The target is an anti-sigma factor antagonist from an unclassified Streptomyces.

Target sequence: MAKKETKGTDQAVQAGLLSVVTTVDAGIRVVSPTGEIDQQTSEPLRQALDATAPPGPRVVADMSGVSFMDSTGINILIAAHRDLAEAGGWLRLAAPTGPVLHTIRLVGIDTVIDCHDTLRQALNT

Starting binder sequence: SDKIEYLIYLIQLYENMIISFALDLAENEGKLSEEDIEIYEKMIEKIRKAIEKIIEKLEEEED

Here is the predicted structure of the unmutated complex.
Amino acid sequence: MAKKETKGTDQAVQAGLLSVVTTVDAGIRVVSPTGEIDQQTSEPLRQALDATAPPGPRVVADMSGVSFMDSTGINILIAAHRDLAEAGGWLRLAAPTGPVLHTIRLVGIDTVIDCHDTLRQALNT
Amino acid sequence: SDKIEYLIYLIQLYENMIISFALDLAENEGKLSEEDIEIYEKMIEKIRKAIEKIIEKLEEEED
Repeated sequence: MAKKETKGTDQAVQAGLLSVVTTVDAGIRVVSPTGEIDQQTSEPLRQALDATAPPGPRVVADMSGVSFMDSTGINILIAAHRDLAEAGGWLRLAAPTGPVLHTIRLVGIDTVIDCHDTLRQALNT
Repeated sequence: SDKIEYLIYLIQLYENMIISFALDLAENEGKLSEEDIEIYEKMIEKIRKAIEKIIEKLEEEED
């Protein structure tokens, strides 16, 4: 019973869904999406990047688990960058790879939002 | 060929990104700062330049 419902629920969650894990490192919020970011999946990411969320407005988005991102993802990052700066913090990106890194460089968002090759680099300034 | 088809696919993908950013810009004009507007405009221009380079590559492949 529970295993079958869990498998069904897991399959529905894994069919194009985005999961987002948030951890804290020395007062910095580390937001780690896994999966694909598009208009249908983006709400958990938008909520995790909310400028009012604890512990404060200093955020690293760990992009290493993101396999695809369209313009919706870029728009969310721009909005989060603005909102976090207005709250006295910042947004940094860490470890984008593959098609996501290509998209970031194509649009040039890395000239607006600090982008680092590794999570450790993004945490250490 | 597969290469020509891929280049045409990239042009379409990049054109769709431009359209999405332009729509966001138009729908949020009253809410966006001049700095935000400039970010969107710069992104659109970078993608447009990438399309130009892909078109040049297509012309080379067509002989």

Every structure and outcome here is a computed prediction, and none has been tested at the bench.

## Design 1: Position 63

We begin with aspartate 63 to asparagine, which in the prediction seems binding-neutral. This is the binder's C-terminal residue, and neither side chain makes lasting contact with the target, so removing a charge here presumably matters little. The starting design remains the parent sequence, the one each substitution is made in and compared with.

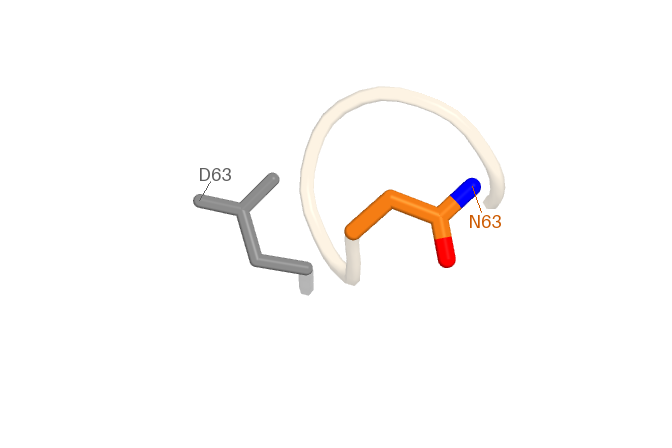
Aspartate 63 to asparagine, with the old side chain in gray and the new in orange; target residues, blue in these views, are too distant to appear. In every panel, a dashed line is a polar contact in that particular model; the discussion ignores those that don't recur across predictions.

## Design 2: Position 50

When you put alanine 50 to methionine into the binder, predicted affinity falls. Ala50, on the binder's second helix, just grazes the target's Leu106. With methionine there is no reliable bound structure to inspect, but a longer side chain may be awkward to accommodate here. We keep alanine.

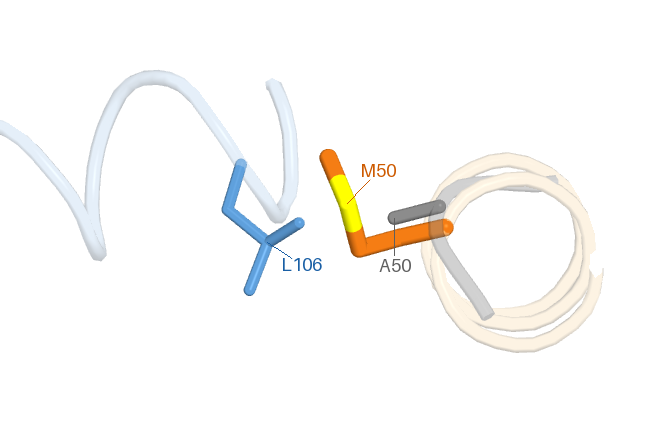
Alanine 50 to methionine, with target Leu106.

## Design 3: Position 40

Tyrosine 40 to asparagine is expected to leave binding about as it is. On the second helix, the tyrosine rests against the target's Ile78. Asparagine gives that up and hydrogen bonds to the target's Asn75, while the binder's Asp24 and the backbone of its Ser20 gain hydrogen bonds to target Ser71. The polar gains plausibly offset the lost packing. With no net advantage, tyrosine stays.

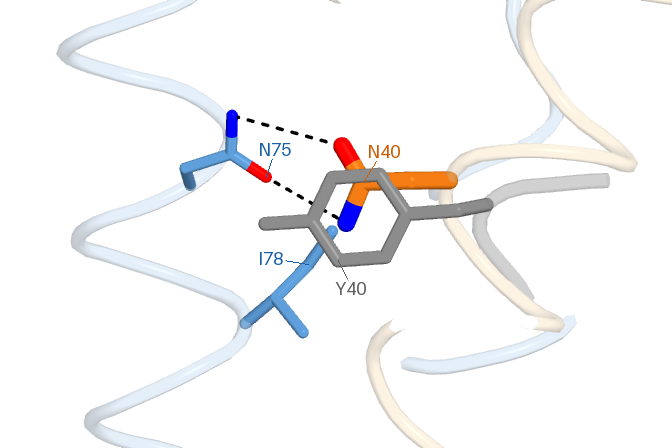
Tyrosine 40 to asparagine, with target Asn75 and Ile78.

## Design 4: Position 54

A quick look at isoleucine 54 to valine: its computed effect on binding seems negligible. The substitution trims one carbon from a side chain farther along the second helix, where neither residue engages the target consistently. The parent sequence is unchanged.

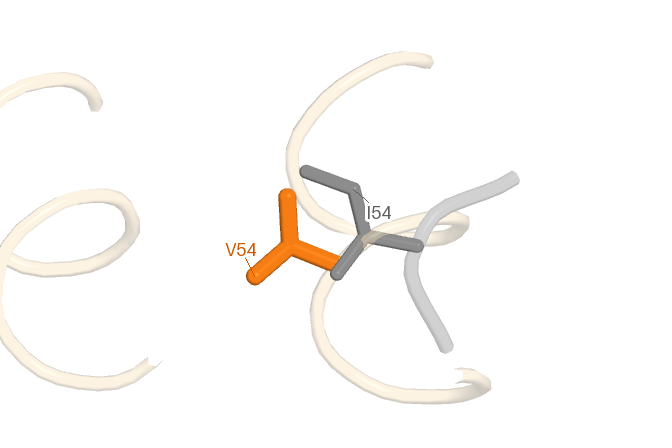
Isoleucine 54 to valine, with no target residue near enough to show.

## Design 5: Position 36

Change aspartate 36 to glutamine, and modelled affinity drops. Asp36, early in the second helix, forms a salt bridge with the target's Arg82. Glutamine can hydrogen bond, but it has no negative charge to offer the arginine. The variant's placement on the target is uncertain, so blaming the missing charge pair is an inference. We hold on to aspartate.

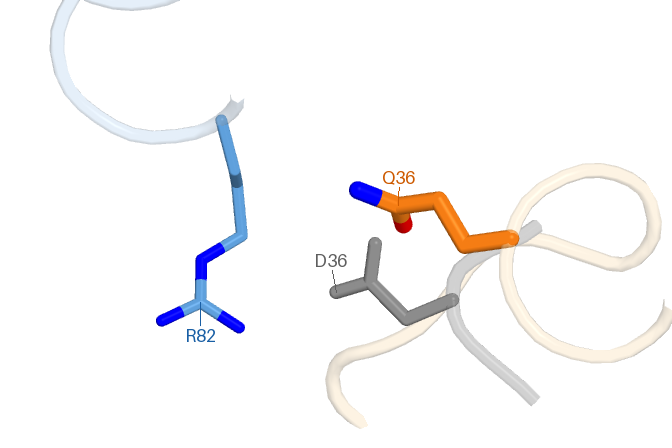
Aspartate 36 to glutamine, with target Arg82.

## Design 6: Position 43

Methionine 43 to leucine is expected to weaken binding severely. From the middle of the second helix, Met43 reaches a hydrophobic patch formed by the target's Ile74, Ile78 and Val107. The leucine variant yields no trustworthy complex. Both side chains are greasy, so the likely issue is shape: methionine is slender and flexible, while leucine is shorter and forked. Methionine stays.

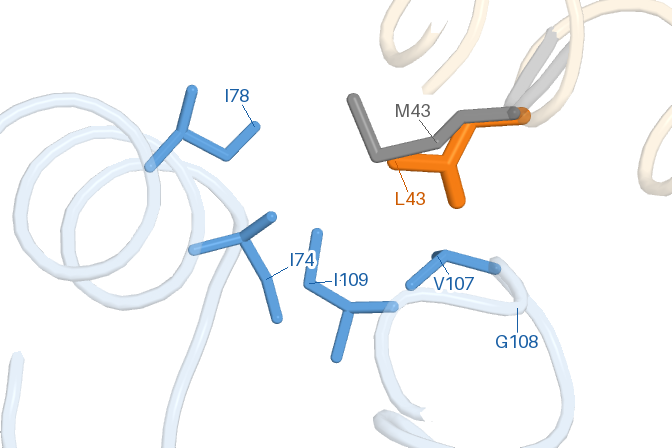
Methionine 43 to leucine, laid onto the parent's pose, with target Ile74, Ile78, Val107, Gly108 and Ile109.

## Design 7: Position 46

Now lysine 46 to arginine: in the prediction, it seems to help binding. The lysine, on the second helix, lies against the target's Val107 and Gly108. Arginine keeps those contacts and adds hydrogen bonds to the backbone of target Arg105, Leu106 and Val107.

That stretch is where a target helix ends, and helix ends typically leave carbonyl oxygens without partners. Arginine's broad guanidinium group can serve several at once, which probably explains its edge over lysine. This design becomes the parent sequence.

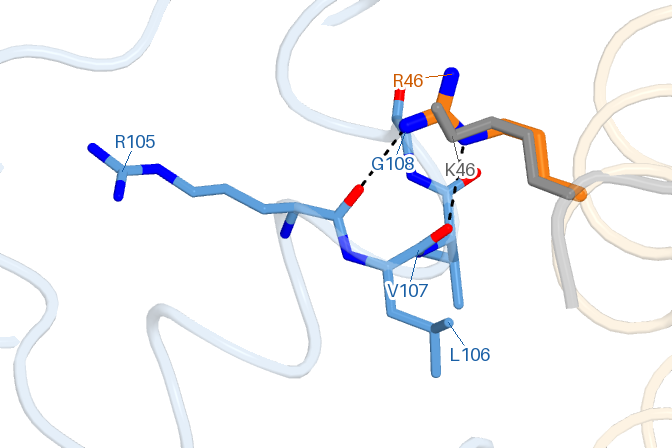
Lysine 46 to arginine, with target Arg105, Leu106, Val107 and Gly108.

## Design 8: Position 21

When you swap phenylalanine 21 to tyrosine, predicted affinity falls steeply. Phe21 projects from the first helix and nestles among the target's Ser71, Ile74, Asn75 and Val107. Tyrosine adds only a hydroxyl, yet the binder can no longer be placed with confidence. The site may lack room for that group, or a partner to repay the cost of burying it. We keep phenylalanine.

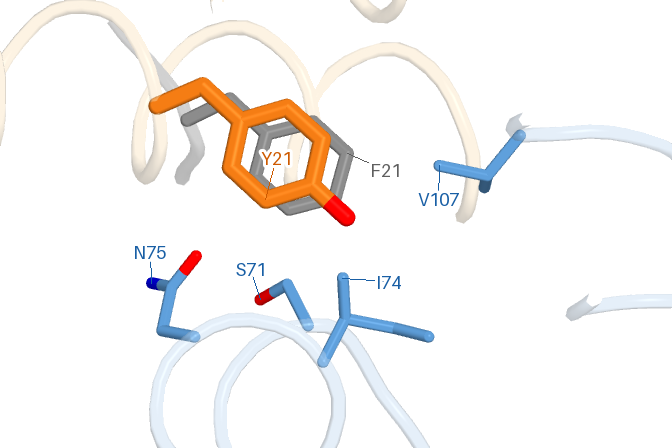
Phenylalanine 21 to tyrosine, with target Ser71, Ile74, Asn75 and Val107.

## Design 9: Position 17

Methionine 17 to leucine is expected to weaken binding. Met17, on the first helix, leans on the target's Leu106, whereas leucine meets Ser71 instead. On the other helix, the binder's Ile39 also loses touch with target Ile78. Trading hydrophobic partners for a small polar one looks like a poor exchange, and methionine's reach may be what is missing. The substitution is dropped.

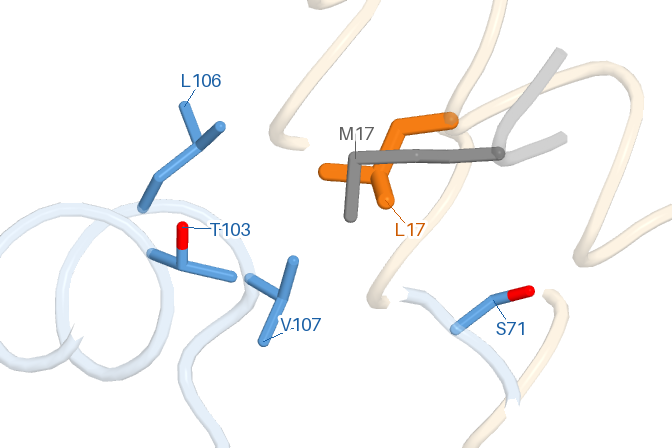
Methionine 17 to leucine, with target Ser71, Thr103, Leu106 and Val107.

## Design 10: Position 50

A quick look at alanine 50 to phenylalanine: it seems to hurt computed binding. The ring makes fuller contact with the target's Leu106 than alanine does. But the binder's Tyr14 loses its hydrogen bond to target His102, Met17 comes away from Leu106, and Phe21 comes away from Val107. Together with the methionine result, this suggests that bulk at position 50 disturbs how the binder sits. Alanine stays.

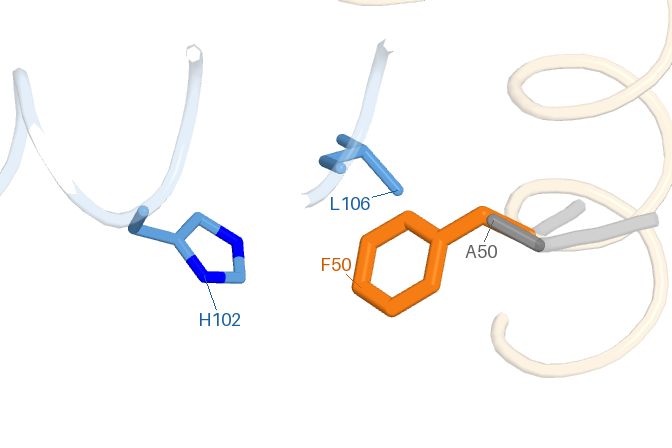
Alanine 50 to phenylalanine, with target His102 and Leu106.

## Design 11: Position 34

Put glutamate 34 to glutamine into the binder, and predicted affinity holds roughly level. This residue, near the start of the second helix, has no regular partner on the target in either form. Compare nearby Asp36, where losing the acid is costly: a charge seems to count when it has something to pair with. The parent sequence stands.

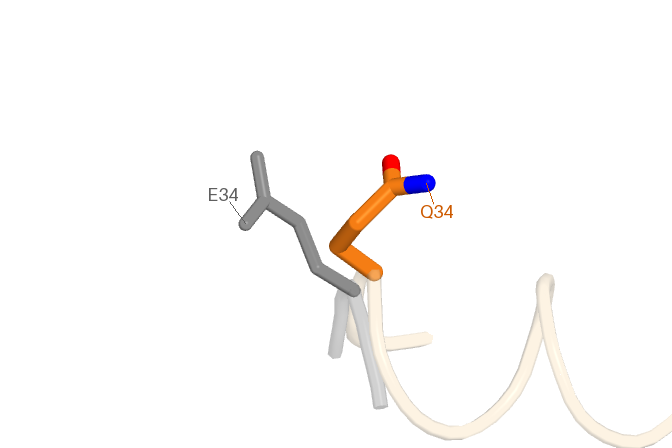
Glutamate 34 to glutamine, with no target residue within drawing range.

## Design 12: Position 21

Phenylalanine 21 to glutamine is expected to weaken binding greatly. The ring that sits among the target's Ser71, Ile74, Asn75 and Val107 gives way to a flexible amide, and no dependable binding arrangement emerges. Serine and asparagine might look like an invitation for a polar group, but this result and the tyrosine one both point toward a nonpolar occupant. We stay with phenylalanine.

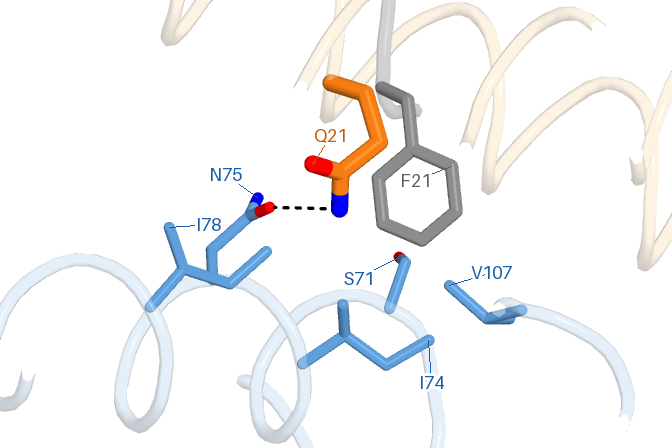
Phenylalanine 21 to glutamine, with target Ser71, Ile74, Asn75, Ile78 and Val107.

## Design 13: Position 21

Now phenylalanine 21 to leucine: in the model, it seems to hurt binding. Leucine only brushes the target's Ile74 and Asn75, and misses the ring's other partners, Ser71 and Val107. The binder's Met17 also parts from target Leu106. The penalty is milder than for tyrosine or glutamine, which suggests that being nonpolar goes some way, but that filling the site takes the broad, flat ring. Phe21 stays.

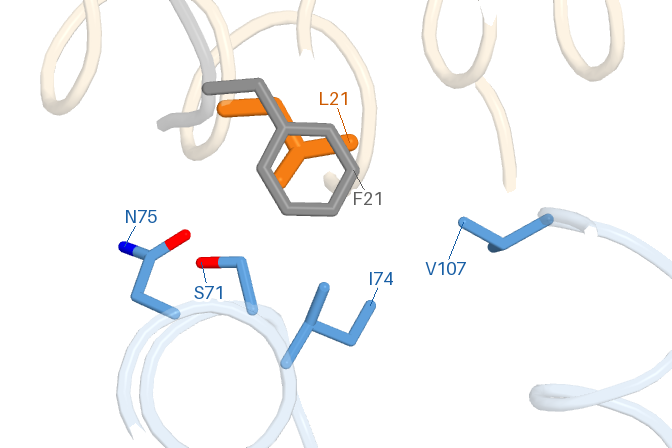
Phenylalanine 21 to leucine, with target Ser71, Ile74, Asn75 and Val107.

## Design 14: Position 43

When you make methionine 43 to leucine in the parent sequence that now carries Arg46, predicted affinity again plunges. Methionine contacts the target's Ile74, Ile78 and Val107, while the leucine variant once more has no convincing placement. The arginine's hydrogen bonds, a helical turn away, apparently cannot make up for a poor fit here. We keep methionine.

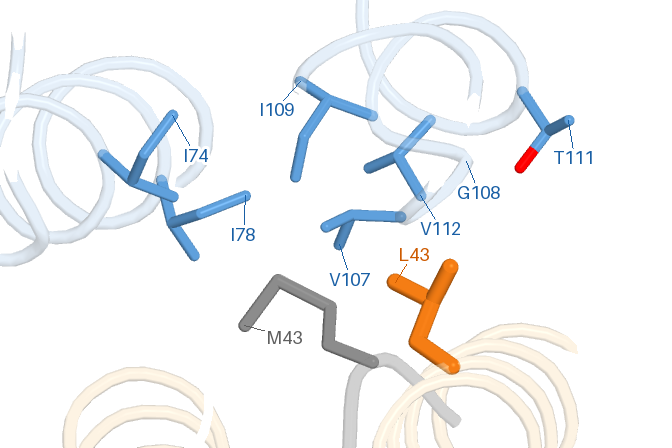
Methionine 43 to leucine, with target Ile74, Ile78, Val107, Gly108, Ile109, Thr111 and Val112.

## Design 15: Position 13

Leucine 13 to phenylalanine is expected to improve binding greatly. On the first helix, the leucine has no sustained contact with the target. Phenylalanine reaches a target loop and settles against Phe68 and Asp70. The binder's Met17 shifts too, leaving target Leu106 for Asp70, Ser71 and Ile74, while Tyr14 loses its hydrogen bond to His102 and Phe21 its contact with Val107.

Notice that these same losses accompany phenylalanine at position 50, so they cannot decide the outcome alone. Here they come with new surface covered, including an aromatic partner for the ring, which probably more than repays them. This is our new parent sequence.

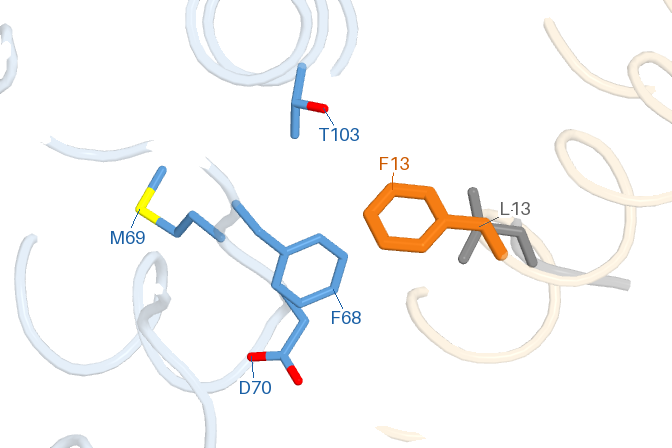
Leucine 13 to phenylalanine, with target Phe68, Met69, Asp70 and Thr103.

## Design 16: Position 24

A quick look at aspartate 24 to valine: it seems to help predicted binding. In the parent sequence, this first-helix aspartate hydrogen bonds to the target's Asn75. Valine only skims that residue, and the binder's Met17 picks up target Thr103. The contacts don't fully explain the gain. Possibly, shielding a charged group from water costs more than its hydrogen bond returns. Val24 joins Phe13 and Arg46 in the parent sequence.

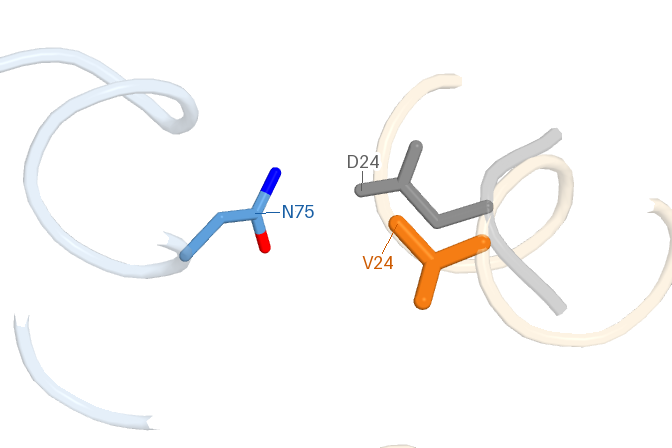
Aspartate 24 to valine, with target Asn75.

## Design 17: Position 24

Take valine 24 to proline, and modelled affinity falls sharply. The light touch on the target's Asn75 disappears, and a new contact between the binder's Glu35 and target Arg82 does not rescue the design. Proline is uncharged like valine, but it lacks the backbone NH that a helix relies on. It probably distorts the first helix close to Phe21. We keep valine.

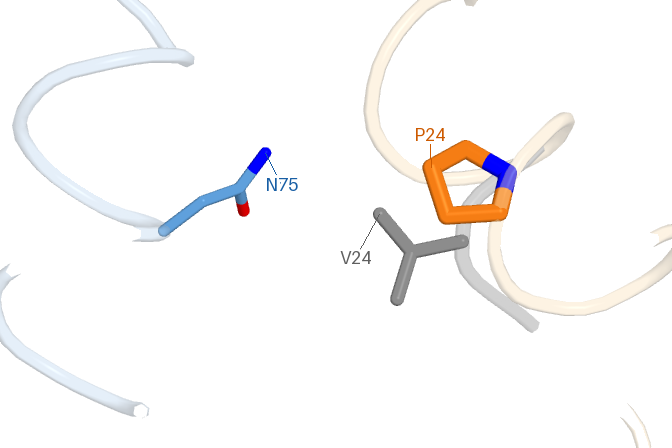
Valine 24 to proline, with target Asn75.

## Design 18: Position 3

Lysine 3 to tyrosine is expected to leave binding much as it is. At the start of the first helix, neither side chain holds on to the target. Unlike the ring at position 13, this one apparently has no surface within reach. The parent sequence is retained.

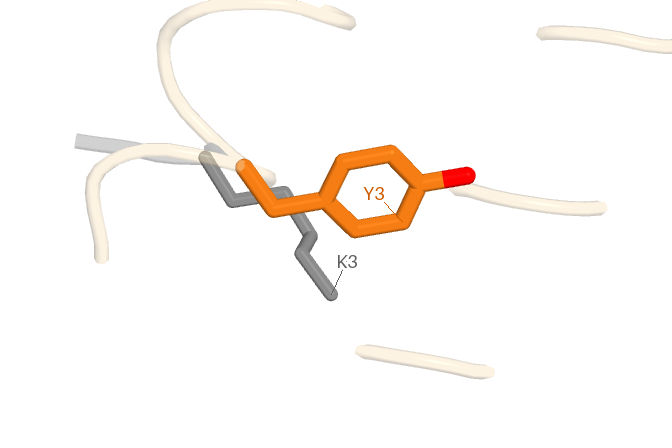
Lysine 3 to tyrosine, with no target residue close enough to appear.

## What the predictions favor

The best design overall is design 16, which combines lysine 46 to arginine, leucine 13 to phenylalanine and aspartate 24 to valine. It is predicted to bind far better than the starting design, with a confidently modelled interface.

Final binder sequence: SDKIEYLIYLIQFYENMIISFALVLAENEGKLSEEDIEIYEKMIERIRKAIEKIIEKLEEEED

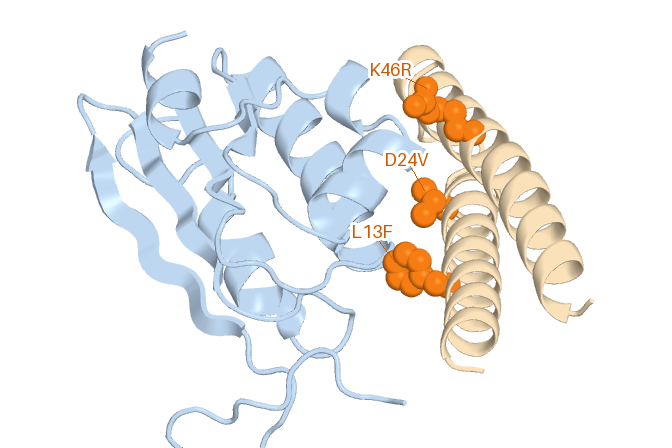
The whole final complex, with the target in pale blue, the binder in pale orange and the side chains that differ from the start as orange spheres.

So what does this target want? The predictions favor a hydrophobic center with closely matched shapes. On the binder's first helix, that means phenylalanine at 13 for the target's Phe68 and Asp70, flexible methionine at 17 for Asp70, Ser71, Ile74 and Thr103, and phenylalanine at 21 for Ser71, Ile74 and Asn75. On the second, it means methionine at 43 for Ile74, Ile78 and Val107, and small alanine at 50 beside Leu106.

Around that center, they favor an acid at binder position 36 for the target's Arg82, arginine at 46 for the backbone from Arg105 to Val107, and valine over aspartate at 24. Position 40 accepts tyrosine or asparagine. The binder's Tyr14 and Ser20 hydrogen bond to target Thr103 and Ser71, and its Ile39 and Ile47 add hydrophobic contact, though none of these is varied here.

The predictions argue against leucine in place of either interface methionine, a polar or smaller side chain at 21, bulk at 50, a neutral amide at 36 and proline at 24. The substitutions at 3, 34, 54 and 63, all out of contact with the target, make little predicted difference.